User: The target is an anti-sigma factor antagonist from Mycolicibacterium psychrotolerans, and the binder is a nanobody.
Target sequence: MIVVSDETTQADGHTALPSDRLFALDAIPMDGVVVLAARGEVDLTTAPVLADAIASHLAAAPYGLIVDLSNVDFLASAGMTVLLEGHQSARRSEKRFGVVADGRGTSRPMKLMGLDRELSLHATLSDALSDFR
Starting binder sequence: QVQLQESGGGLVQPGGSLRLSCAASGDTSSIYTVGWYRQAPGHQRELVAVKTSGGSTYYTESVKGRFTISRDNARKMVYLQMNSLKPEDTAVYYCNAAELYSGANRYILEQYWGQGTQVTVSS
The structures and the binding verdicts alike are computed, not measured.
The first trial makes two replacements in the nanobody's CDR3 loop: Y to H at position 107 and Q to Y at position 111, counting sequentially along the chain. What did the old residues do, and how does the pair fare?

Model: In the parent sequence, Y107 pairs backbone to backbone with target L25, packs against target L25, V49, A53 and H57, and hydrogen-bonds to H57. Q111 packs on target R21. The double replacement is predicted to be strongly deleterious. The model gives no dependable placement for either new side chain, so there are no new contacts to read. Histidine is smaller and more polar than tyrosine, which may suit the largely apolar patch around V49 and A53 less well, but the trial cannot separate the two changes.

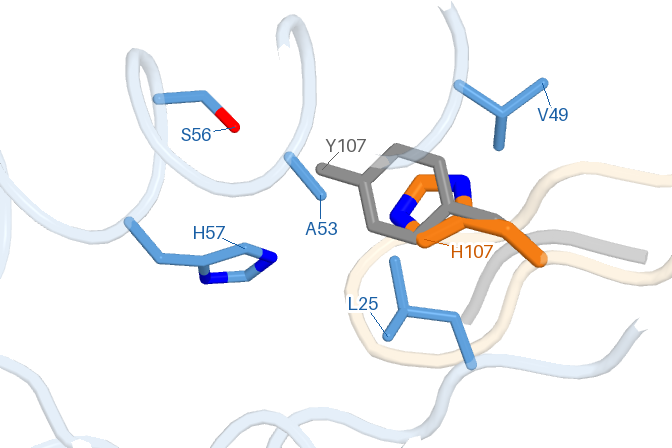
Y to H at position 107, near target L25, V49, A53, S56 and H57; the old side chain is gray, the new one orange and the target's residues blue. Throughout, dashed lines are the polar contacts of just the one model drawn; the text goes by what most predictions agree on, which may be fewer bonds.

User: The parent sequence is unchanged, then. What about T to A at position 33, in CDR1, together with L to W at position 109, in CDR3?

Model: T33 has only marginal contact with target T45. L109 does more: it pairs through its backbone with target F23 and packs on F23, T45 and T46. By the score, the variant is far inferior to the parent sequence. Neither new residue settles into a pose that can be trusted. Tryptophan is much bulkier than leucine and may not fit among those target residues, though the change at position 33 came with it and shares any blame.

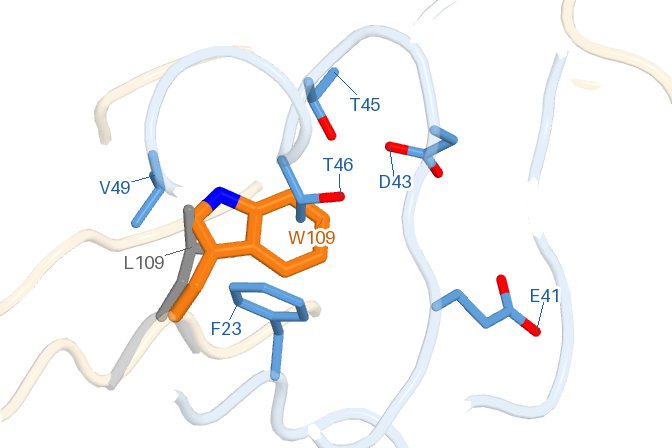
L to W at position 109, near target F23, E41, D43, T45, T46 and V49.

User: On the same parent sequence, consider Y to L at position 107 with E to I at position 110.

Model: Y107 has the contacts already described, and its neighbour E110 packs on target L22. This pair ranks worse, though not as drastically as the two before it. The predicted pose is again too uncertain to show what L107 or I110 touches. Leucine is apolar but has neither tyrosine's ring nor its hydroxyl, so the hydrogen bond to target H57 cannot be kept by that side chain. E110 also gives up its negative charge, and the two effects stay entangled.

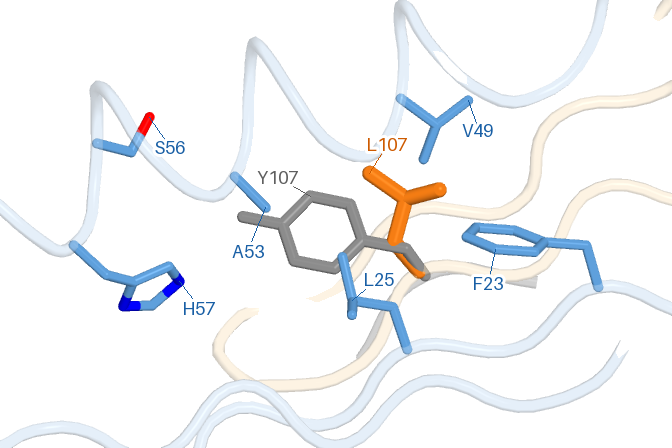
Y to L at position 107, laid onto the earlier design's pose, near target F23, L25, V49, A53, S56 and H57.

User: Next, R to K at position 106 and Y to V at position 107, still on the starting sequence. What is at stake?

Model: R106 forms a salt bridge with target D26, and Y107 is the same tyrosine as before. The outcome is predicted to be neutral, so the parent sequence stays. K106 keeps the salt bridge, as its positive charge allows. V107 keeps the backbone pairing with target L25 and packs on L25 and V49, but loses A53 and H57. The pose shifts: binder R45 gains a salt bridge with target D20, while A104 loses its backbone hydrogen bond to target H57. These gains and losses may roughly cancel.

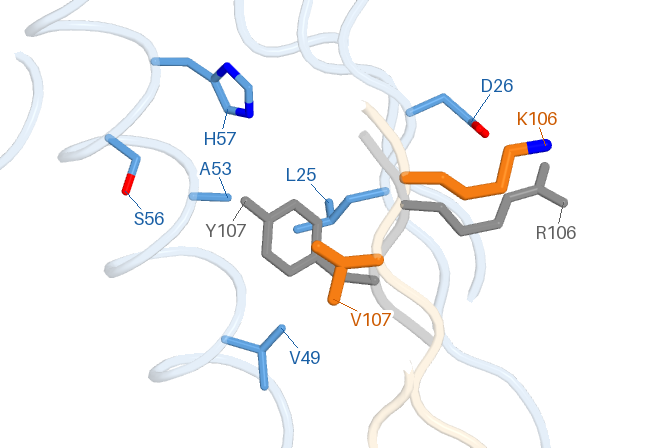
R to K at position 106 and Y to V at position 107, near target L25, D26, V49, A53, S56 and H57.

User: Now two glutamines: T to Q at position 33 and I to Q at position 108.

Model: T33 only grazes target T45, and I108, in CDR3, lies loosely near target L22, F23 and A24. Here too the score hardly separates variant from parent sequence, which is kept. Q33 now hydrogen-bonds to target T45 and packs on it, and Q108 packs on target L22. Against that, the shifted pose costs Y32 its packing on target V49 and brings binder R106 close to target R39, two like charges. New polar contact on one side may be offset by those losses on the other.

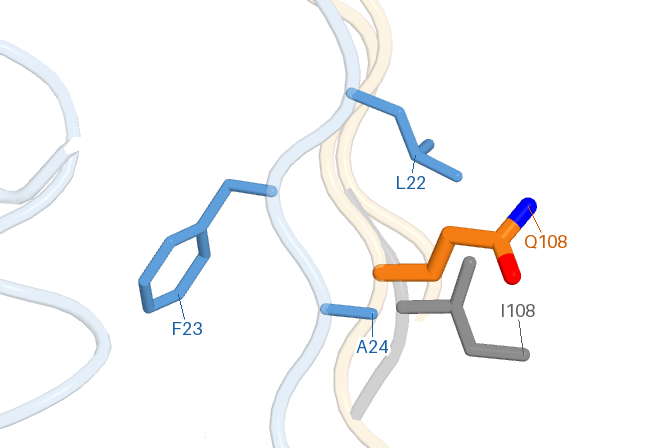
I to Q at position 108, near target L22, F23 and A24.

User: And I to F at position 108, alone?

Model: The old isoleucine has the same loose contact with target L22, F23 and A24. With phenylalanine there, the modelled interface deteriorates. No reliable contacts can be listed for F108. The likeliest reason is size: a large aromatic ring may not be accommodated where isoleucine sits.

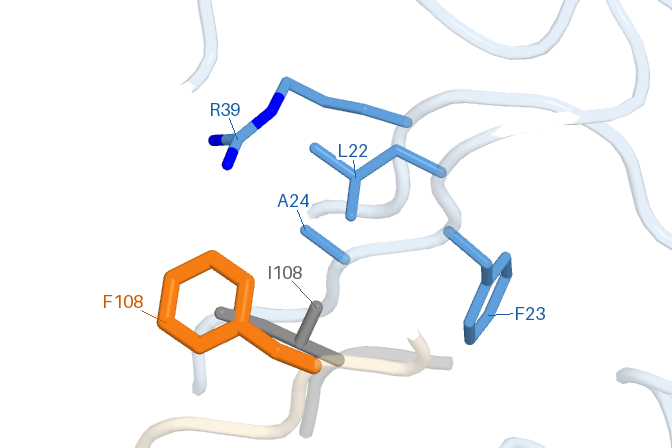
I to F at position 108, near target L22, F23, A24 and R39.

User: Back to position 107, with Y to I as the only replacement.

Model: Y107 contributes its backbone pairing with target L25, its packing on L25, V49, A53 and H57, and its hydrogen bond to H57. The isoleucine variant is predicted to bind less well than the parent sequence. Its pose is not clear enough to compare contacts. Losing the ring and hydroxyl may matter, but valine, which lacks both, came out neutral alongside K106. The contacts do not explain that difference.

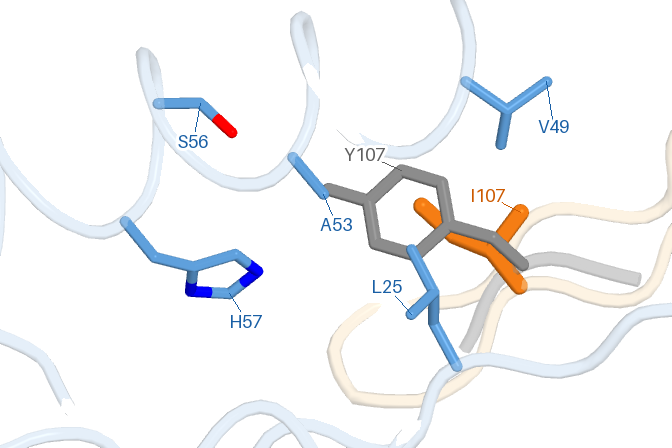
Y to I at position 107, near target L25, V49, A53, S56 and H57.

User: What if the same tyrosine goes from Y to P at position 107?

Model: The contacts at stake are the same, and here the backbone pairing with target L25 deserves particular attention. The replacement is predicted to weaken binding severely, and P107 has no well-defined placement. Proline lacks a backbone N-H and restricts the chain, so it probably disturbs that pairing as well as removing the aromatic side chain.

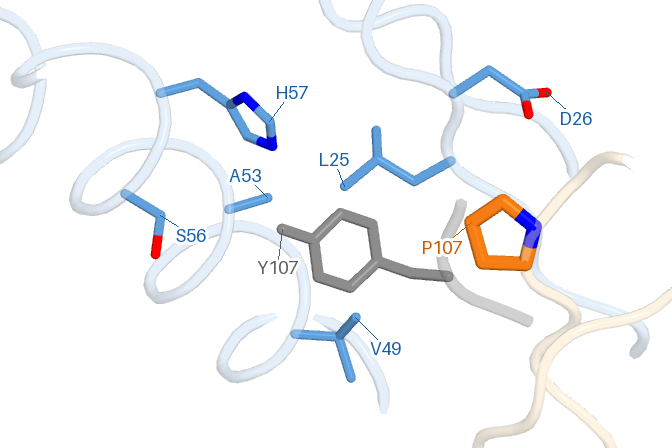
Y to P at position 107, laid onto the earlier design's pose, near target L25, D26, V49, A53, S56 and H57.

User: Then proline elsewhere in CDR3: A to P at position 104.

Model: A104 reaches the target through its backbone, which hydrogen-bonds to target H57. This variant ranks better, so the parent sequence now carries P104. The new residue keeps the backbone hydrogen bond, and the pose shifts somewhat. Proline may help by stiffening the loop, but the contacts show no clear source for the gain.

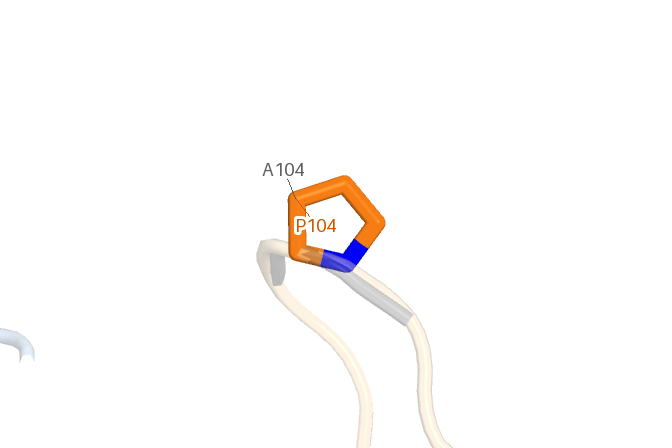
A to P at position 104, where no target residue is close enough to be drawn.

User: With P104 in place, take A to L at position 98 and L to I at position 109.

Model: A98, at the start of CDR3, scarcely reaches target T45, while L109 pairs with target F23 and packs on F23, T45 and T46. The modelled interface improves greatly, and both replacements join the parent sequence. L98 packs on target L22 and T45. I109 pairs through its backbone with target L22 and F23 and packs on L22, F23, T46 and V49. Elsewhere, Y32 gains a hydrogen bond to the backbone of target T45, and I108 and E110 now pack on target R21. Greater apolar contact is a plausible reason, but the two changes were never tested apart.

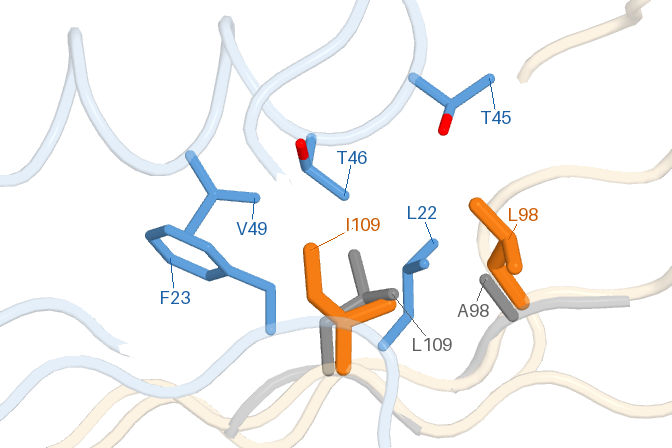
A to L at position 98 and L to I at position 109, near target L22, F23, T45, T46 and V49.

User: On this new parent sequence, try R to T at position 106 with Y to M at position 107.

Model: R106 holds its salt bridge with target D26. Y107 pairs with target L25, packs on L25, V49 and A53, and hydrogen-bonds to H57. The pair is predicted to be deleterious. T106 has only a hydrogen bond to target D26, and M107 keeps the backbone pairing and packs on V49 and A53 but loses the bond to H57. P104 also loses its backbone hydrogen bond to H57. Threonine has no positive charge to offer D26, a likely part of the cost, though methionine's share is unknown.

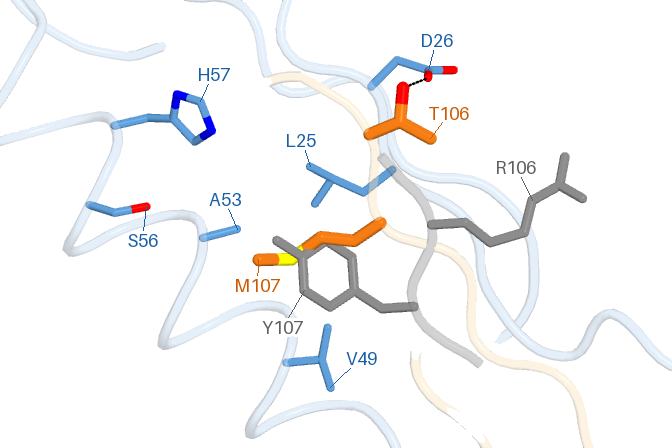
R to T at position 106 and Y to M at position 107, near target L25, D26, V49, A53, S56 and H57.

User: And N to T at position 105?

Model: N105 pairs backbone to backbone with target A27 and also packs on it. The change is predicted to be neutral, and the parent sequence keeps N105. T105 retains the backbone pairing but not the packing. The pairing does not depend on which of these two side chains is present, which may be why so little changes.

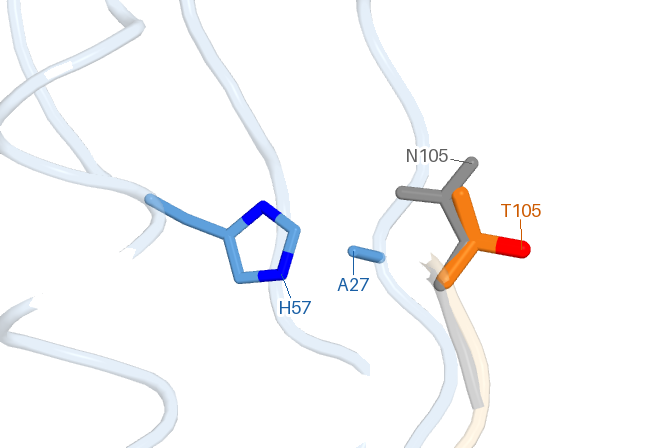
N to T at position 105, near target A27 and H57.

User: Position 107 again: Y to D, by itself.

Model: Tyrosine's packing on target L25, V49 and A53, its bond to H57 and its backbone pairing are all in play. Aspartate makes the variant far inferior by the score, and its pose cannot be read with confidence. A short, negatively charged side chain is a poor match for apolar V49 and A53, which probably accounts for much of the loss.

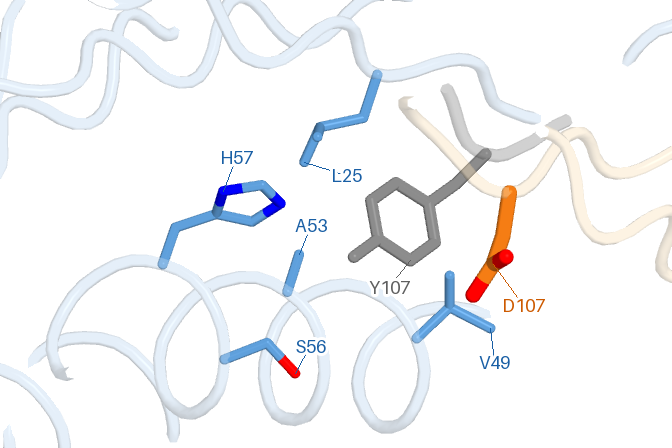
Y to D at position 107, laid onto the earlier design's pose, near target L25, V49, A53, S56 and H57.

User: What does I to T at position 108 do?

Model: In the current parent sequence, I108 packs on target R21. The threonine variant ranks worse. T108 packs on target A24 instead, and the contact with R21 is gone. Threonine is smaller and more polar than isoleucine, so a loss of apolar surface is a reasonable guess.

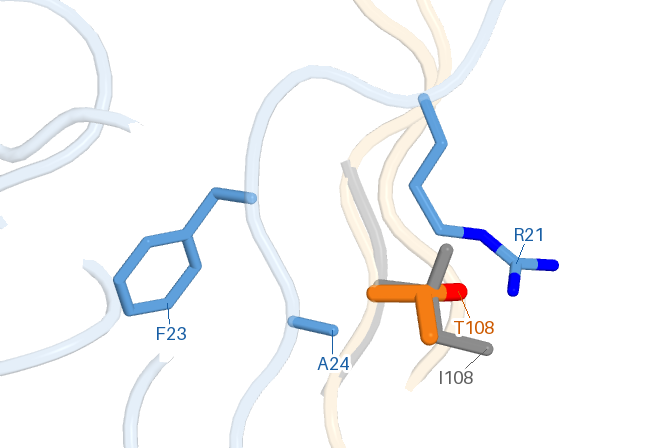
I to T at position 108, near target R21, F23 and A24.

User: Now Y to H at position 107 with I to M at position 109.

Model: Y107 has the contacts just listed, and I109 pairs with target L22 and F23 while packing on L22, F23, T46 and V49. Together, the replacements are predicted to weaken binding by a large margin. Both backbone pairings survive, but H107 packs only on L25 and V49, without A53 or the bond to H57, and M109 no longer packs on L22. Y32 loses its hydrogen bond to the T45 backbone and E110 its packing on R21, while Y112 gains contact with target S19. The smaller, more polar histidine may again be a poor substitute, but methionine's part cannot be separated.

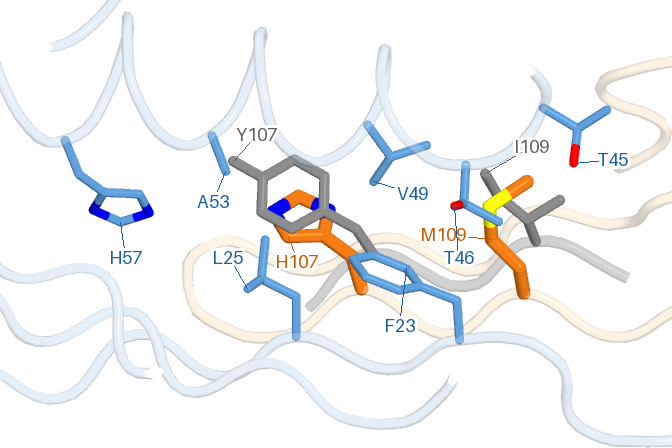
Y to H at position 107 and I to M at position 109, near target F23, L25, T45, T46, V49, A53 and H57.

User: Consider L to F at position 98.

Model: L98 packs on target L22 and T45. With phenylalanine, the predicted interface is much worse, and no trustworthy contacts remain to describe. Both side chains are apolar, so the larger, rigid ring is the likely problem. As a single replacement, this trial does isolate position 98.

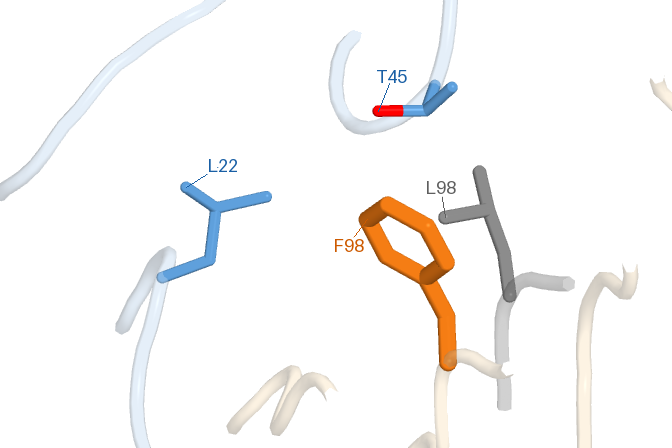
L to F at position 98, near target L22 and T45.

User: And P to N at position 104?

Model: P104 offers its backbone hydrogen bond to target H57. The outcome is predicted to be neutral, so proline stays. N104 has no steady contact with the target, but the pose shifts, and Y37, Q44 and L47 of the binder's framework pack on target V4, V3 and I2 respectively. Those new contacts may make up for the lost bond.

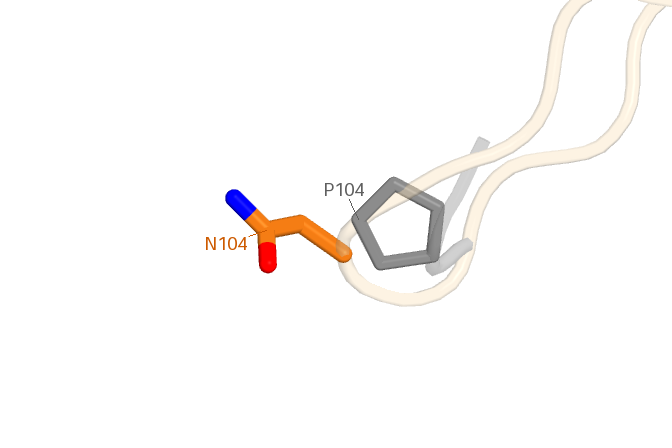
P to N at position 104, where no target residue is close enough to be drawn.

User: Which design stands as the overall best, and what does this target want from a binder?

Model: The best is the starting sequence with A98L, A104P and L109I, and it is predicted to be far superior to the start.
Final binder sequence: QVQLQESGGGLVQPGGSLRLSCAASGDTSSIYTVGWYRQAPGHQRELVAVKTSGGSTYYTESVKGRFTISRDNARKMVYLQMNSLKPEDTAVYYCNALELYSGPNRYIIEQYWGQGTQVTVSS

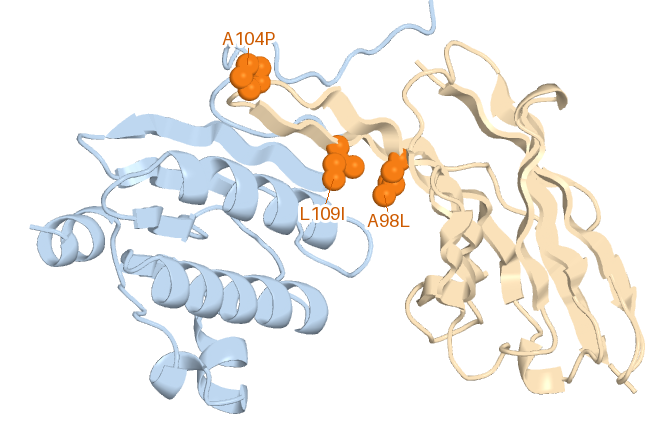
The whole final complex, with the target pale blue, the binder pale orange and the side chains at positions 98, 104 and 109 as orange spheres.

User: Which positions carry that interface, and what should a designer avoid?

Model: CDR3 carries most of it, lying along the target strand from L22 to A27. Backbone pairing by N105, Y107 and I109 anchors it, so the predictions favor residues that leave this pairing intact; proline at 107 fares very badly.

At 107, they favor tyrosine, which combines apolar packing on L25, V49 and A53 with a hydrogen bond to H57. Aspartate, proline and isoleucine all do worse alone, and histidine, leucine and methionine do worse in pairs. Valine is tolerated alongside K106. At 106, a positive charge suits D26: lysine is tolerated, while threonine appears only in a losing pair.

Positions 98 and 109 favor medium-sized aliphatic side chains facing L22, F23, T46 and V49. Leucine at 98 and isoleucine at 109 arrived together, so their credit is shared. Phenylalanine at 98 is clearly disfavored; tryptophan and methionine at 109 failed only in company. Position 108 favors isoleucine over phenylalanine or threonine, though glutamine was neutral beside Q33.

Positions 104 and 105 are more forgiving: proline improves on alanine at 104 but scores much like asparagine, and threonine matches asparagine at 105. Overall, the predictions favor preserving the strand pairing, filling the apolar patch without oversized rings, and keeping positive charge opposite D26.